The starting design is an 86-residue helical minibinder that rests its first helix against a helical patch on a bacterial DUF488 family protein. All structures and binding outcomes here are computed, and none comes from an experiment.

The target sequence: MVQVRIKRVYEDFSETDGYRVLVDKLWPRGIKKEWLKYDYWAKDITPSAALRRWFHEDIPGHWNDFVVMYQKELEASQAVADFLTLIKPHPVITLLYASKEPVYNHARILRDYLEMHLKE

The starting binder: QTRAEKNMETYMSIAAVQFERKARELKAAGEGSEASLASVAASLIKKAIKSAREFNREEEEAEERRRRGGGLSLEEEIEAAIYSHQ

Predicted starting complex, target first:
Amino acid sequence: MVQVRIKRVYEDFSETDGYRVLVDKLWPRGIKKEWLKYDYWAKDITPSAALRRWFHEDIPGHWNDFVVMYQKELEASQAVADFLTLIKPHPVITLLYASKEPVYNHARILRDYLEMHLKE
Amino acid sequence: QTRAEKNMETYMSIAAVQFERKARELKAAGEGSEASLASVAASLIKKAIKSAREFNREEEEAEERRRRGGGLSLEEEIEAAIYSHQ
């Protein structure tokens, strides 16, 4: 069974992270590309540009609707379906994200989605 | 589907979700008539999204038919026909 974890991209690398996937649309600020140890950059499974912009207009106020909307985007995405197939062989997946928000961040939603659908 | 069309669909989908939440809140508050109106608004937005997707699909299919039927020169069509039978 695949374990899916989340971790801020600025935290130290650990060999226990397993397969490391960057799940931000944009490259993280302050990190040179050659310094970040990651195995895959999954830009295509992040929230749509319009949804992300709308969410950031009022992060706490839009959170509940953002969860519903992002789940709908994940359900409709061929890129997410392909990603599920890609990660199945890896016992541990660590999703890397840049946001300082520990609760109101998309990586939590994505982790929960992936864990649920890896049992299907 | 263009970027503008994707953005519009996203904004409409957000609005539908917001109306669905409002309908639930109004129903819980005992405002059944207003809850029904919010639910109808969400349904109409969803139908508009579905109709726009079908229109875009039909336009893509029509453009594809034009490219296959009229986009090749006579020479290109002859070559395609020859090689398709091998």

The binder's Asn7, Thr10 and Tyr11 gather around the target's Ala50, and Ser13 lies against its Met69. Binder Ile14 meets a hydrophobic cluster of Leu51, Trp54 and Met69. Further along the helix, Val17 touches the target's Asp65, Val68, Met69 and Lys72, and Arg21 forms a salt bridge with Asp65. Every mutation is in the binder, and each mutant is compared with the baseline, the best design up to that point.

What does T10V+L74F+E79D do? The calculation strongly disfavors it. Valine replaces the hydroxyl of Thr10 with a methyl beside the target's Ala50 and Leu51, while the other two positions, in the third helix, start without stable target contacts. The mutant has no reliable docked position, so the cause is unclear.

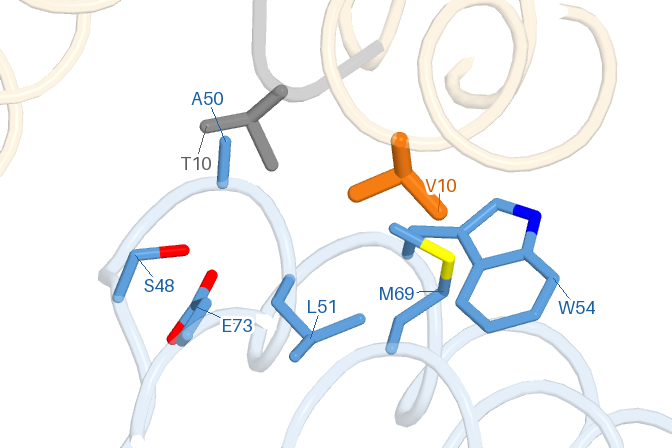
T10V near target Ala50 and Leu51, with the old side chain gray, the new one orange and target residues blue. Dashes in these pictures mark polar contacts in a single prediction; the text follows the consensus of the predictions, so the two can differ.

How does S13E+E79D+A80E fare? It is expected to reduce affinity sharply. It adds negative charges beside the target's Met69 and on the third helix, but the complex is modelled too uncertainly to blame either.

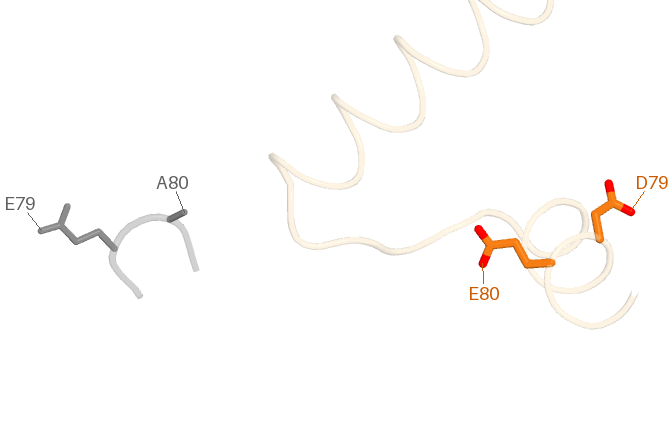
E79D+A80E overlaid on the baseline pose, with no target residue close enough to draw.

What about N7V+S13T+I14V? This mutant is heavily disfavored, with no dependable binding arrangement. Valine gives position 14 one carbon fewer to offer the target's Leu51, Trp54 and Met69. That loss may matter, as may the new beta-branched side chains at 7 and 13, a shape that helices accommodate poorly.

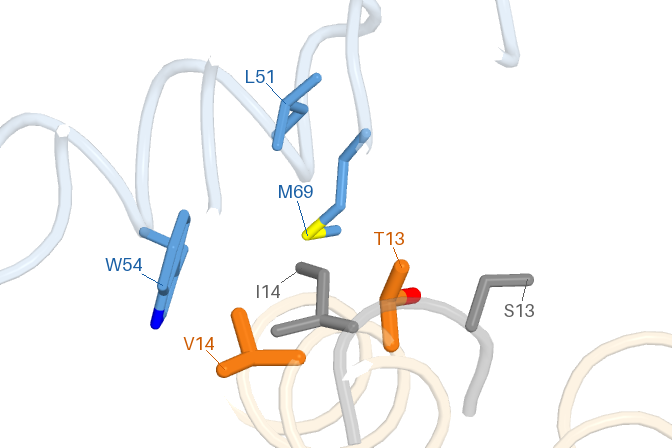
I14V+S13T beside target Leu51, Trp54 and Met69.

What follows from N7G+Y11F+R21N? Predicted affinity falls steeply, and the binder's placement becomes uncertain. Asparagine cannot reproduce the salt bridge from Arg21 to the target's Asp65. Near target Ala50, glycine may loosen the helix and phenylalanine removes a hydroxyl, so there are several suspects.

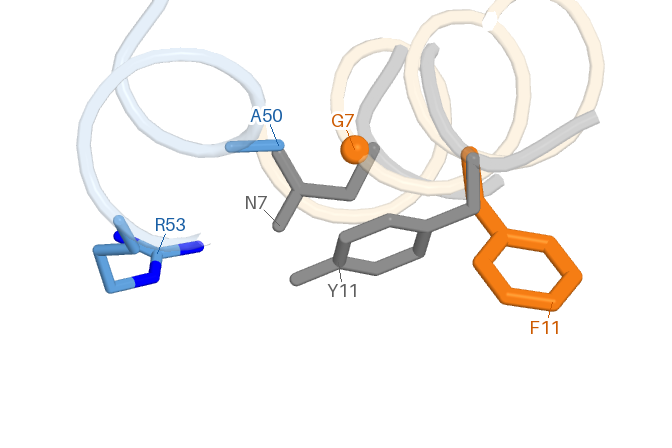
Y11F+N7G overlaid on the baseline pose, near target Ala50 and Arg53.

How does T10V+I14Y+R21H compare? It is strongly disfavored by the calculation, which finds no convincing fit. Tyrosine may be too bulky for the hydrophobic spot that Ile14 fills, and a short, mostly neutral histidine is probably a poor substitute for arginine opposite the target's Asp65.

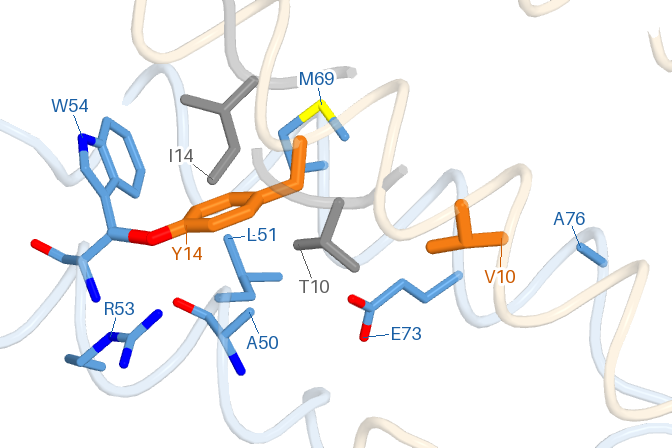
I14Y+T10V among target residues including Ala50, Leu51, Trp54 and Met69.

What happens with T10W+Y11D+S13W? A large loss of affinity is expected. Two small contact residues become tryptophans, which could crowd the target's Leu51 and Met69, and a charge replaces the aromatic ring against its Ala50. No trustworthy pose emerges to confirm this reading.

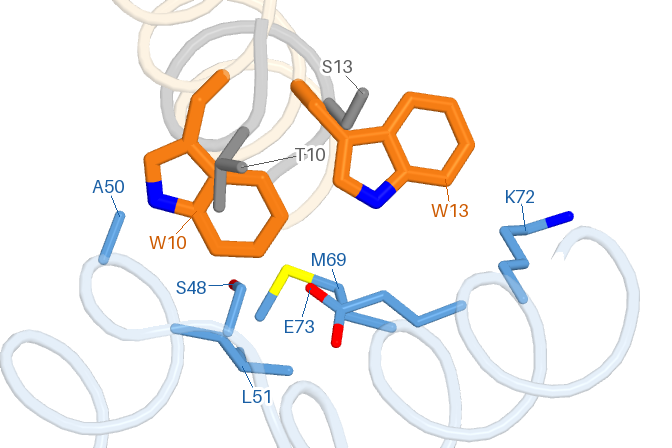
T10W+S13W near target Ala50, Leu51, Met69 and Lys72.

Where does T10V+S13E+S39A land? The calculation favors it, and it becomes the baseline. Val10 keeps the contacts with target Ala50 and Leu51, Glu13 stays against Met69, and position 39 remains off the interface. Valine may suit those nonpolar neighbors, and glutamate may benefit from the target's nearby Lys72. However, both have appeared in disfavored mutants, and the unchanged contacts do not reveal which mutation helps.

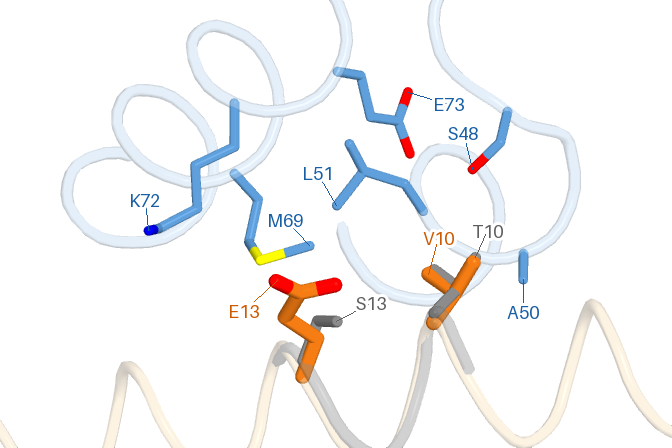
T10V+S13E beside target Ala50, Leu51, Met69 and Lys72.

What is the effect of R53E+E54Q+E79D? It is expected to reduce affinity, and the docking becomes unreliable. None of these binder residues holds a lasting target contact in the baseline. Reversing the charge at 53 could act indirectly, but the contacts offer no explanation.

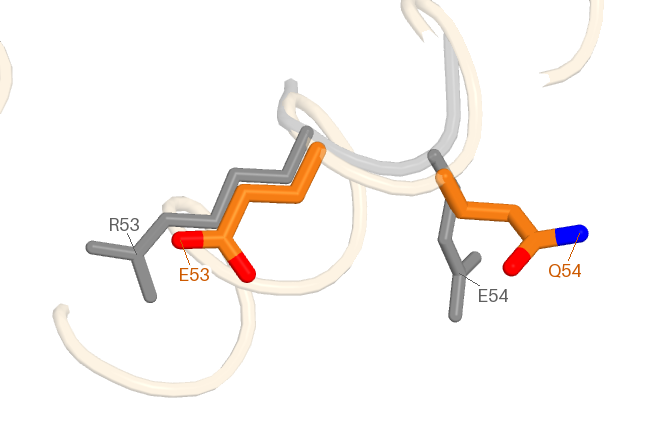
R53E+E54Q, with no target residue within drawing range.

And Y11L+E13D+V17I? This mutant is disfavored, with no well-defined pose. Leucine replaces the ring against target Ala50, aspartate shortens the side chain against Met69, and isoleucine adds bulk by Val68 and Lys72. Together, these modest changes may upset a close fit.

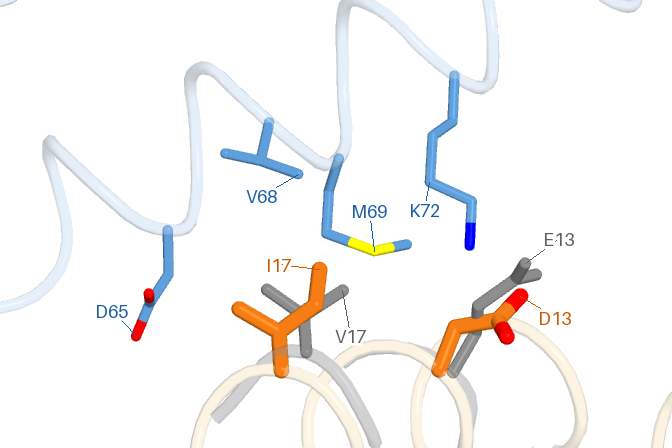
V17I+E13D near target Asp65, Val68, Met69 and Lys72.

What comes of E13Q+V17F+R21K? The calculation disfavors it by a wide margin and cannot place it securely. Glutamine removes the charge beside target Met69, and phenylalanine may overfill the space that Val17 occupies. Lysine stays positive but may not pair with target Asp65 as arginine does.

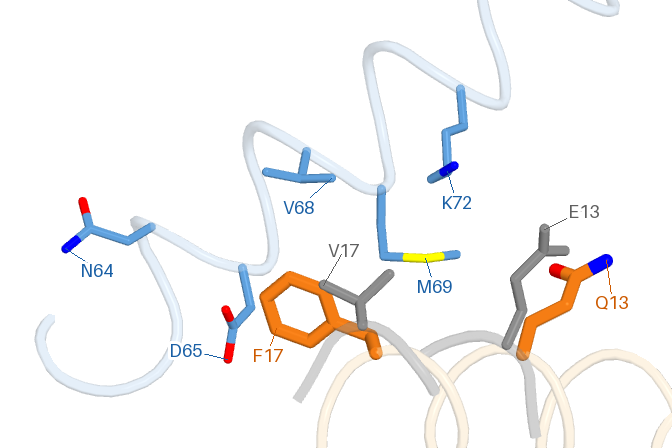
V17F+E13Q overlaid on the baseline pose, by target Asp65, Val68, Met69 and Lys72.

How is V10Q+Q18M+R21H judged? Expected affinity drops greatly, leaving the new contacts uncertain. Gln18 only grazes the target's Trp54 and Asp65, so likelier causes are the polar glutamine facing Ala50 and Leu51 and the removal of the binder's salt-bridging Arg21.

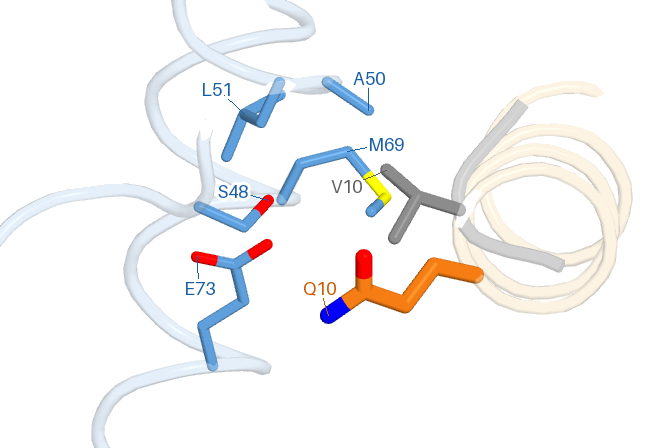
V10Q overlaid on the baseline pose, near target Ala50, Leu51 and Met69.

What does A35E+E79D+A80E bring? It is expected to enhance affinity greatly, and it becomes the baseline. The binder shifts, and two positions that had no stable partner join the interface: Asp79 lies against target Leu26 and forms a salt bridge with Arg52, while Glu80 pairs with Arg29. Glu35 makes no lasting contact. The binder's Phe55 also settles against target Ala49, Ala50 and Arg53, as Asn7 leaves Ala50.

Matching acids to the target's arginines plausibly drives the gain. Yet E79D+A80E was also part of a strongly disfavored mutant of the starting design, so its value seems to depend on the rest of the sequence.

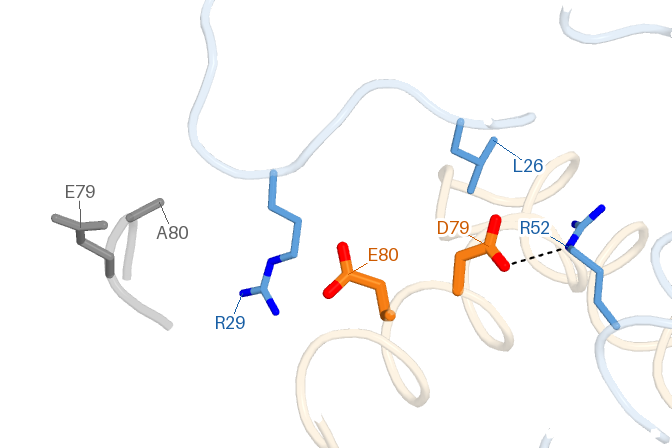
E79D+A80E in superimposed binders, with target Leu26, Arg29 and Arg52.

What about K22I+K46A+E54Q? Predicted affinity is essentially unchanged, and the baseline stays. Three charges disappear, but these positions engage the target neither before nor after, which probably explains the tolerance.

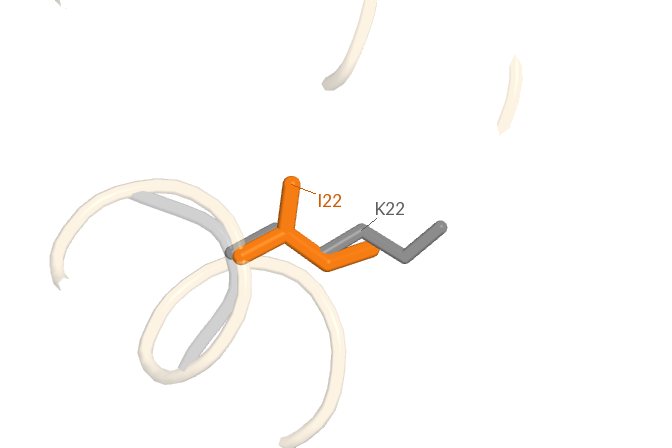
K22I, with no target residue near enough to show.

Does A38S+R53E+L72M change the picture? The calculation has no real preference, so the mutant is set aside. All three positions remain off the interface. Elsewhere, binder Glu75 gains packing against target Arg52, and Tyr83 against Ser99, without evident benefit.

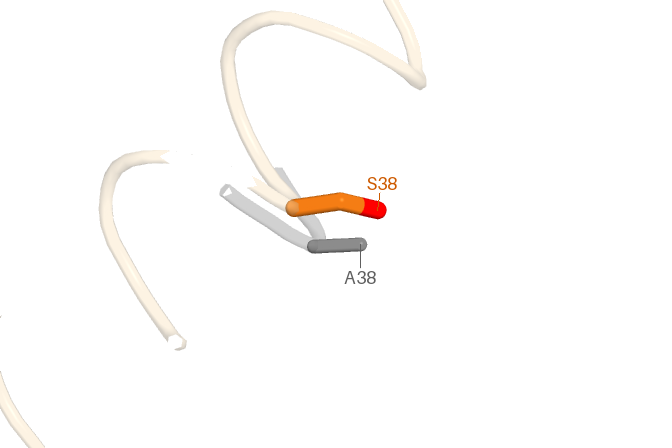
A38S, with no target residue in drawing range.

How about A38S+R53E+E54Q? It comes out about level with the baseline, which is kept. The mutated residues have no stable target partners, though binder Glu75 and Gln86 gain packing against target Arg52 and Lys100, respectively. R53E+E54Q, earlier part of a disfavored mutant, is tolerated in this setting.

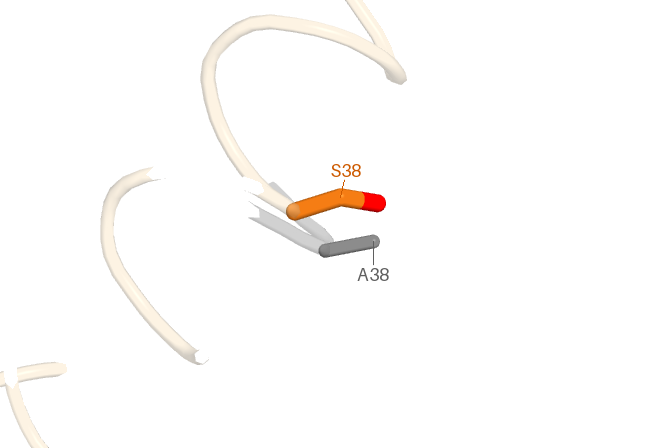
The A38S site, with no target residue close enough to appear.

What does K46A+E54Q+L74F do? Little change in affinity is expected, and the baseline stands. Position 74 only brushes the target's Arg53 as either leucine or phenylalanine, so the ring seems to find nothing more to grip. Positions 46 and 54 stay out of contact.

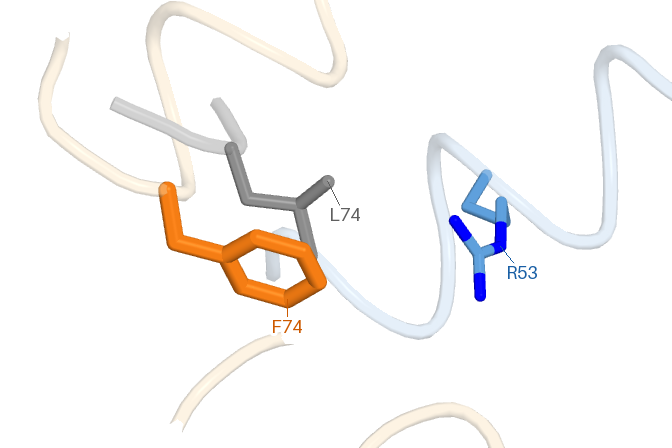
L74F near target Arg53.

How does E13A+I49P+D79E turn out? It is neither favored nor disfavored, and is not carried forward. Ala13 still touches target Met69, suggesting that glutamate is dispensable there. Glu79 retains the contacts with target Leu26 and Arg52 but approaches the like-charged Asp24. New contacts from binder Asn7 to Ala50 and Tyr11 to Trp54 may compensate. Proline at 49, away from the interface, would normally strain a helix, yet no net cost appears.

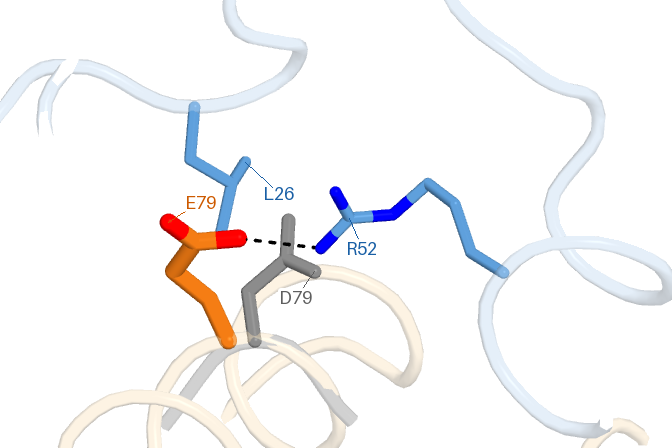
D79E beside target Leu26 and Arg52.

The best design overall carries T10V+S13E+A35E+S39A+E79D+A80E. The calculation strongly favors it over the start and models its interface with confidence.

Its sequence: QTRAEKNMEVYMEIAAVQFERKARELKAAGEGSEESLAAVAASLIKKAIKSAREFNREEEEAEERRRRGGGLSLEEEIDEAIYSHQ

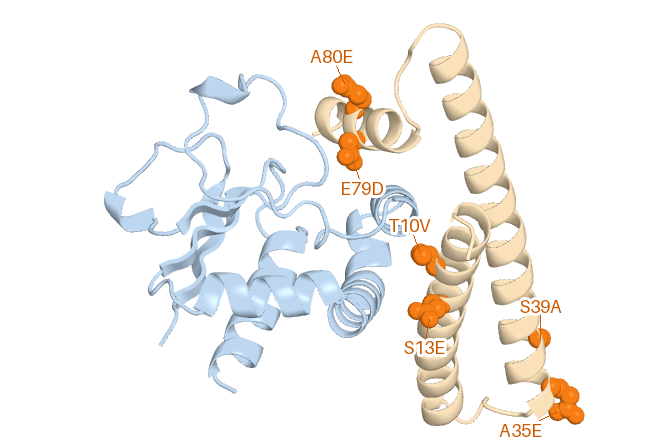
The final complex, with the target pale blue, the binder pale orange and side chains that differ from the start as orange spheres.

For this target, the predictions favor a binder that combines compact hydrophobic packing with complementary charges. On the first helix, that means Val10, Ile14 and Val17 against the target surface around Leu51, Trp54 and Met69, with Tyr11 on Ala50 and Arg21 paired with Asp65. Position 13 appears to accept either glutamate or alanine.

The favored pose also brings binder acids to the target's basic residues: Glu58 to Arg53, Glu75 to Lys25 and Arg52, Asp79 to Arg52, and Glu80 to Arg29. Around them, binder Phe55 and Ile78 rest against target Arg53, Glu76 against Leu26, and Ile82 against His56. Of these positions, only 79 and 80 were varied.

The predictions argue against large aromatics at 10, 13, 14 or 17, a smaller side chain at 14, and any replacement tried for Arg21. Each warning comes from combined mutations, so none is established alone. Positions away from the interface are more forgiving in the final pose, but the further changes tried there bring no predicted gain.